# Side-chain swaps in a nanobody against an Agaricales DRBM domain

The starting nanobody covered one face of a helix in a DRBM domain-containing protein from Agaricales, along with the loop leading into it and parts of a nearby strand and helix. All structures and outcomes described here were computed, and none was measured.

Target sequence: MSTNQHFRMQLNNRCQYLGKSHKFEDSTTGPQHQPTWTSIAYVNGIEYGQGSGPSRDVAKERAAQQALNALG

Starting nanobody: QVQLQESGGGLVQAGGSLRLSCAGSGRDFEDMESAWFRQAPGKEREFVSSIDPSGKIDVYRDSVKGRFTIARDNAANAVYLQMNSLKPEDTAVYYCAANDDNGYKFYWGQGTQVTVSS

The predicted pose of the binder on its target:
Amino acid sequence: MSTNQHFRMQLNNRCQYLGKSHKFEDSTTGPQHQPTWTSIAYVNGIEYGQGSGPSRDVAKERAAQQALNALG
Amino acid sequence: QVQLQESGGGLVQAGGSLRLSCAGSGRDFEDMESAWFRQAPGKEREFVSSIDPSGKIDVYRDSVKGRFTIARDNAANAVYLQMNSLKPEDTAVYYCAANDDNGYKFYWGQGTQVTVSS
Repeated sequence: MSTNQHFRMQLNNRCQYLGKSHKFEDSTTGPQHQPTWTSIAYVNGIEYGQGSGPSRDVAKERAAQQALNALG
Repeated sequence: QVQLQESGGGLVQAGGSLRLSCAGSGRDFEDMESAWFRQAPGKEREFVSSIDPSGKIDVYRDSVKGRFTIARDNAANAVYLQMNSLKPEDTAVYYCAANDDNGYKFYWGQGTQVTVSS
């Protein structure tokens, strides 16, 4: 699965437009050789998106996409 | 710290082509994803295209797919946007952007004007 970071850049762009901050918090579960990454996207400290995947980048992209959708 | 400088904008007739360049400063630019955004007057800045650090994975907004091509040359610390079959609706200030591999720091250039006349 592609790990291109374009949703993270789009979230940053949207937050700058709205005057809001954003942050990601990442974690893992499962065995170390095949972990599941989970990322939570916060906008002004409030959870706007969550994503999971086989890598940190995939999880962050999915969280960013969800946060963009929630911001409208 | 990375600084981005765009160039290659200008006035072009509809159907024409332009190539934008984004020069990155700093050693970390080749490890960053880079993107082009654009902002037309009175509109929010919108995503155009992005490319991963390796140069192999590119993404495009639907309205430019097939007309625009993003590429990078890490030896030159540069990212390019080849814009073909330009339309008046492509008129905007085009911004180069980059973010680090953790998605923590985002960098934006000053923008370069592209004007497409009929």

Numbering is sequential along each chain, with no antibody scheme applied. The target's Met9 lay in the middle of the covered face, among polar residues including His6, Arg8, Asn12 and Asn13. The binder's CDR1 and CDR2 met the loop end, its framework lay along the helix, and CDR3 reached toward the target's Lys60.

## F106D

The F106D form of the binder was predicted to grip the target far less tightly than the starting design. Phe106, in CDR3, had packed against the target's Arg8, Met9, Asn12 and His22. With a small, charged aspartate there, no reliable complex emerged, which suggested that this design depended on the ring's broad contact. The swap was dropped.

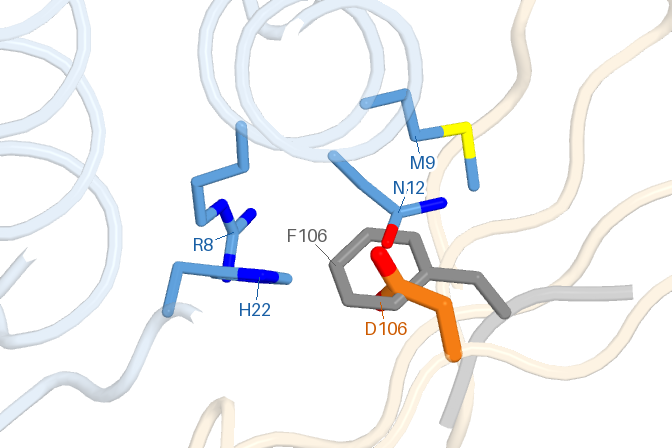
F106D beside the target's Arg8, Met9, Asn12 and His22, with the old side chain in gray, the new one in orange and target residues in blue. Throughout, dashed lines are the polar contacts of just the one model drawn; the text counts only contacts that most of the models share.

## Y104D

The Y104D change seemed to help predicted binding. Tyr104, also in CDR3, had only grazed the target's Lys23 and Phe24, whereas Asp104 formed a salt bridge with its Lys60. Trading a little-used ring for a complementary charge probably explained the gain, and this mutant became the best design so far.

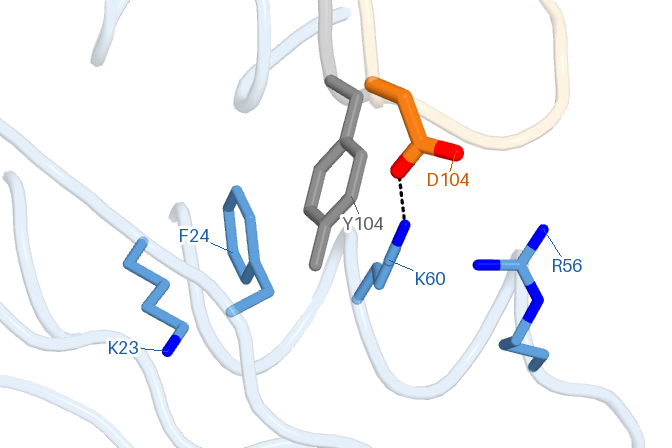
Y104D with the target's Lys23, Phe24, Arg56 and Lys60.

## D101E, N102Y, D104E and F106P

With D101E, N102Y, D104E and F106P together, predicted binding fell sharply, and no dependable pose was found. The binder's Asp101 had sat near the like-charged Asp57 of the target, while the Asn102 backbone and Asp104 had held the target's Lys60. Proline both removed the ring at 106 and would have constrained the backbone. No swap could be blamed individually, and none was kept.

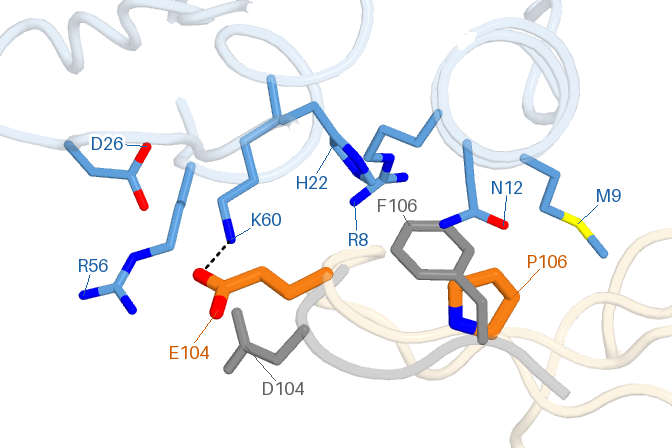
F106P and D104E with the target's Arg8, Met9, Asn12, His22, Asp26, Arg56 and Lys60.

## S50R

Upon S50R, the modelled complex formed less readily. Ser50, in CDR2, had hydrogen-bonded to and packed against the target's His6. Arginine kept the packing, extended it to Gln5 and bonded to that residue's backbone instead. However, the binder's Phe37 and Phe47 lost contact with the target's Gln10, and its Asp104 drew near the target's Asp26, a like charge. The long side chain may have shifted the whole binder, so serine stayed.

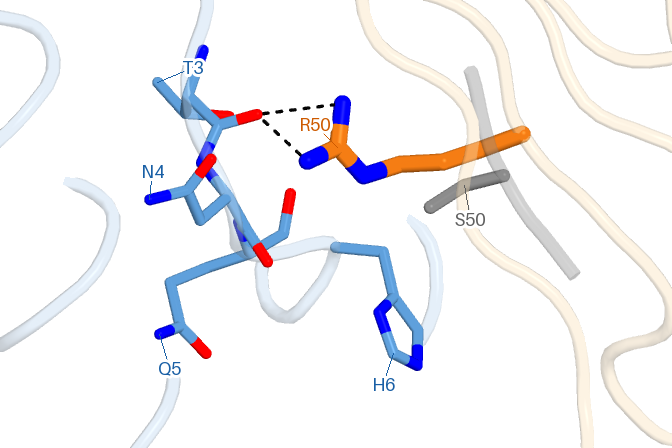
S50R with the target's Thr3, Asn4, Gln5 and His6.

## F106D on the Y104D background

According to the prediction, this F106D mutant bound far worse than the best design so far. The ring that had rested on the target's Arg8, Met9, Asn12 and His22 was gone, and again the binder found no credible placement. Having aspartate at 104 was evidently not enough to compensate, and Phe106 was retained.

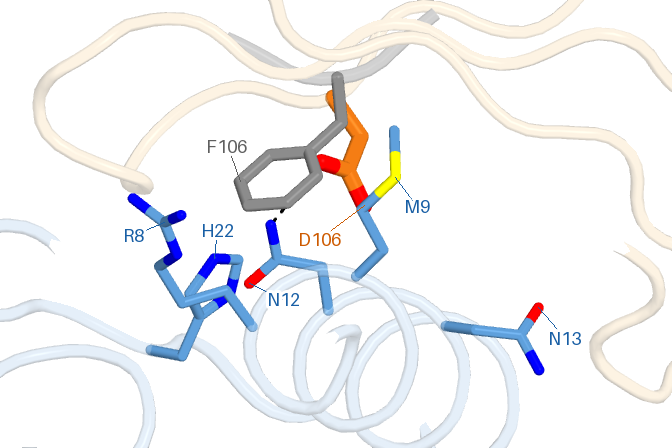
F106D with the target's Arg8, Met9, Asn12, Asn13 and His22.

## N99R, D101I, N102G and F106A

The predicted call for N99R, D101I, N102G and F106A was greatly reduced binding. The swaps replaced the binder's Asn99, which had packed on the target's Met9, removed a negative charge near its Asp57, loosened the CDR3 backbone beside its Lys60 and cut away the ring at 106. Arginine may also have been unwelcome near the target's Arg8, but without a trustworthy pose the causes could not be separated. The set was discarded.

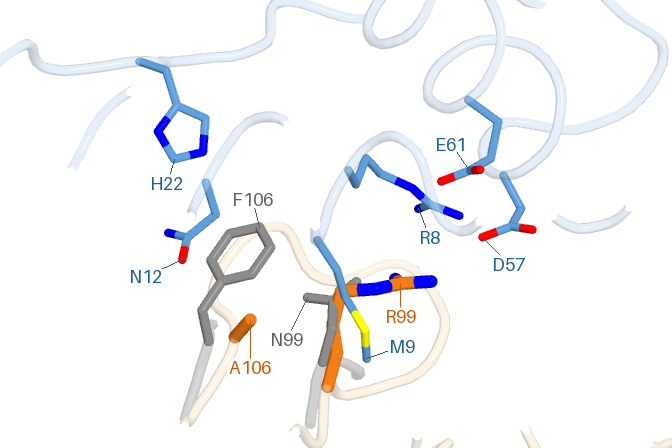
N99R and F106A with the target's Arg8, Met9, Asn12, His22, Asp57 and Glu61.

## E33N, A97W, N102E and F106T

The binder carrying E33N, A97W, N102E and F106T was expected to hold the target far more weakly. Its Glu33 had contacted the target's His6 and Met9, Ala97 had just brushed Met9, and the Asn102 backbone had bonded to Lys60. The mutant yielded no convincing complex and was set aside. Crowding by tryptophan and loss of the Phe106 ring were both plausible causes.

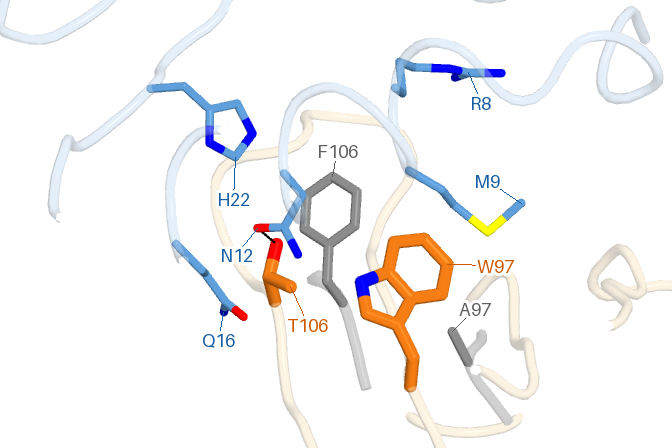
F106T and A97W with the target's Arg8, Met9, Asn12, Gln16 and His22.

## S50Q

The S50Q change appeared to hurt in the prediction. Glutamine still packed on the target's His6, but exchanged serine's hydrogen bond to that residue for one to the Gln5 backbone, as arginine had. Since glutamine is neutral, length seemed a likelier shared problem than charge. Ser50 remained.

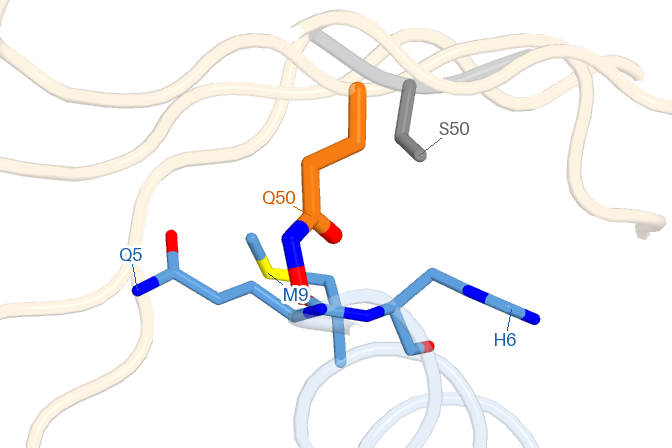
S50Q with the target's Gln5, His6 and Met9.

## A35L

Predicted binding went down with A35L. Ala35, in CDR1, had packed on the target's Met9, and leucine touched His6 as well. The binder's Trp108 also reached Met9, and its Asp101 moved away from the target's Asp57. These apparently favorable changes did not explain the decline, though the position may have had little room to spare. Alanine was kept.

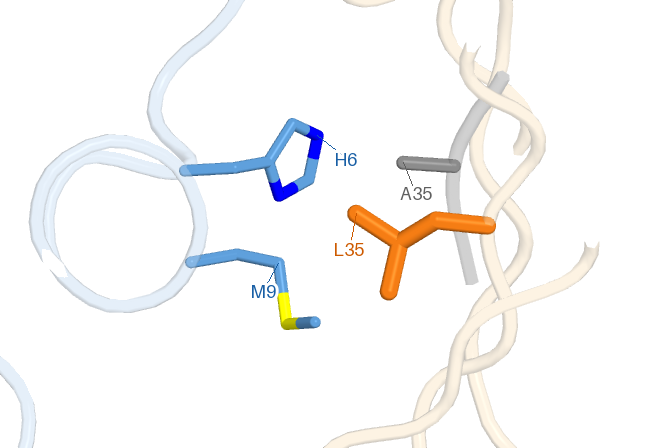
A35L with the target's His6 and Met9.

## N102D

After N102D, the complex was predicted to form less readily. Aspartate preserved this CDR3 position's backbone hydrogen bond to the target's Lys60 and added a salt bridge with Arg56. The contacts offered no reason for the loss, although an already acidic loop may have tolerated another negative charge poorly. The swap was not carried forward.

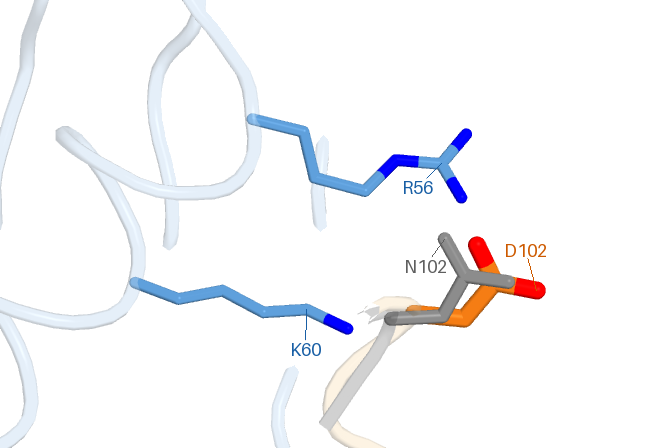
N102D with the target's Arg56 and Lys60.

## A35E

In the prediction, the A35E mutant bound far worse than the best design so far, and it gave no reliable pose. Glutamate put a longer, charged side chain where alanine had touched the target's nonpolar Met9. Together with the leucine result, this suggested a tight site in which burying a charge added a further cost. Ala35 stayed.

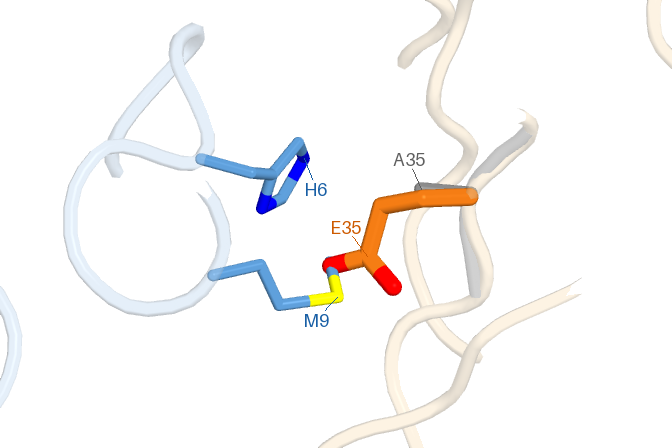
A35E, laid onto the earlier design's pose, with the target's His6 and Met9.

## E33T

For E33T, the predicted call was greatly enhanced binding. Glu33, in CDR1, had hydrogen-bonded to the target's His6 and packed on His6 and Met9. Threonine kept Met9, packed on Asn4 and Gln5, and bonded to the backbone of Thr3 and Gln5. In CDR2, the Ser50 backbone gained a hydrogen bond to the target's Asn4, while Asp52 packed on Asn4 and bonded to Ser2. The short, neutral side chain apparently let the target's N-terminal loop settle against both CDRs. This became the best design so far.

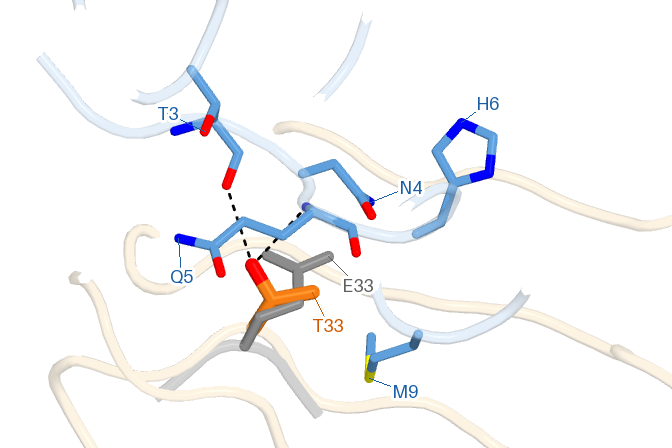
E33T with the target's Thr3, Asn4, Gln5, His6 and Met9.

## D52N, D58Y, D101L and F106Y

The form with D52N, D58Y, D101L and F106Y was predicted to grip far less tightly. In CDR3, Tyr106 kept the ring's packing and added a hydrogen bond to the target's His22, while Leu101 gained contact with its Arg8 and Asp57. Position 58 only skimmed the target's Asn4, before and after. But Asn52 lost the bond to Ser2 and most of its contact with Asn4, and the binder's Thr33 let go of Thr3, Asn4 and the Gln5 backbone. Releasing that loop probably outweighed the gains, though no one swap was isolated. All were dropped.

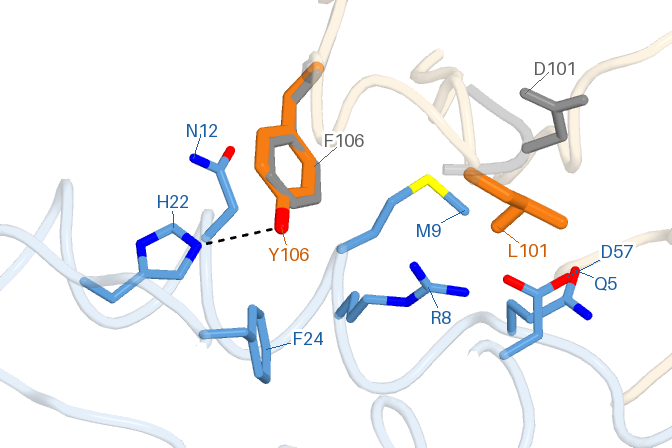
F106Y and D101L with the target's Gln5, Arg8, Met9, Asn12, His22, Phe24 and Asp57.

## I57S, N99S, N102G and F106D

The combination of I57S, N99S, N102G and F106D seemed to help predicted binding, and it became the best design so far. Asp106 formed a salt bridge with the target's Arg8, packed on Met9 and hydrogen-bonded to Asn12, although the His22 contact disappeared and the binder's Trp108 lost its own bond to Asn12. Ser99 gave up packing on Gln5 but kept Met9 and bonded to Arg8, as did the Gly103 backbone. Gly102 lost a hydrogen bond to the target's Arg56 but kept its backbone bond to Lys60, and Ser57 kept its backbone bond to Asn4.

F106D had fared very poorly alone, before Thr33 was present. Here the smaller CDR3 residues may have let the loop close around Arg8, or Thr33 may have supplied enough anchoring elsewhere. The credit belonged to the combination.

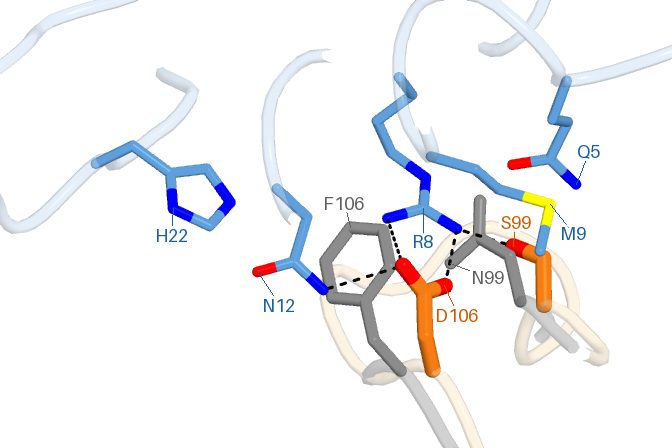
F106D and N99S with the target's Gln5, Arg8, Met9, Asn12 and His22.

## S50R on the Thr33 and Asp106 background

With S50R in this setting, predicted binding dropped steeply, leaving no dependable pose. The binder's Ser50 had been bonding to the target's Asn4 through both backbone and side chain. Arginine probably could not fit beside the closely held loop, in line with the earlier results for long residues here. Serine was retained.

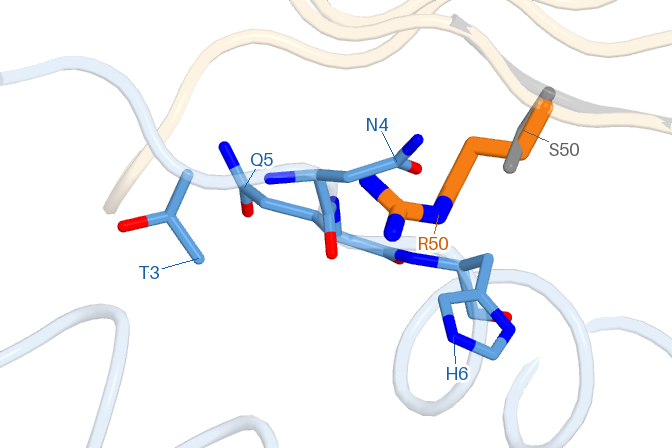
S50R, laid onto the earlier design's pose, with the target's Thr3, Asn4, Gln5 and His6.

## S99E

Upon S99E, the complex was computed to form far less readily, and no credible arrangement was found. The binder's Ser99 had bonded to the target's Arg8 and packed on Met9. Glutamate might have paired with Arg8, but it was probably too long for the space, and it added charge near the binder's Asp106. The swap was dropped.

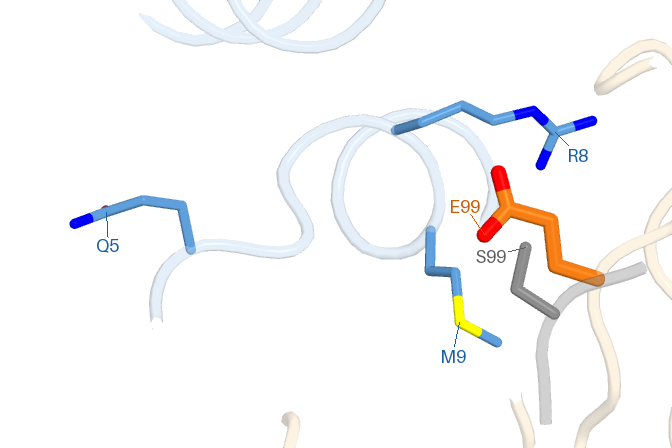
S99E with the target's Gln5, Arg8 and Met9.

## What the predictions favored

The best design overall carried E33T, I57S, N99S, N102G, Y104D and F106D. It was predicted to bind far better than the start, with a confidently modelled interface.

Final nanobody: QVQLQESGGGLVQAGGSLRLSCAGSGRDFEDMTSAWFRQAPGKEREFVSSIDPSGKSDVYRDSVKGRFTIARDNAANAVYLQMNSLKPEDTAVYYCAASDDGGDKDYWGQGTQVTVSS

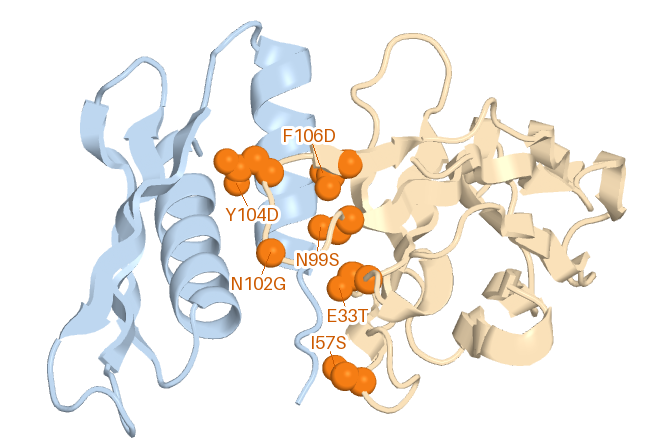
The whole final complex, with the target in pale blue, the binder in pale orange and the side chains that differ from the start as orange spheres.

The predictions favored short polar side chains along the target's N-terminal loop, where the binder's Thr33, Ser50 and Asp52 supplied hydrogen bonds. The target's Met9 was best met by a small Ala35 and Ser99 beside Phe37. The framework residues Phe37, Glu44, Arg45, Phe47 and Trp108 lined the helix, with Glu44 pairing with the target's Arg14, but swaps there went untested.

In CDR3, the predictions favored aspartate at 104 for the target's Lys60. Position 106 took either phenylalanine for packing or aspartate for the target's Arg8, the latter only alongside Thr33, Ser57, Ser99 and Gly102. They disfavored longer side chains at 35, 50 and 99, replacing Phe106 with aspartate in isolation, and changes that loosened the hold on the N-terminal loop. Added contacts were no guarantee of a predicted gain, as Leu35 and Asp102 showed.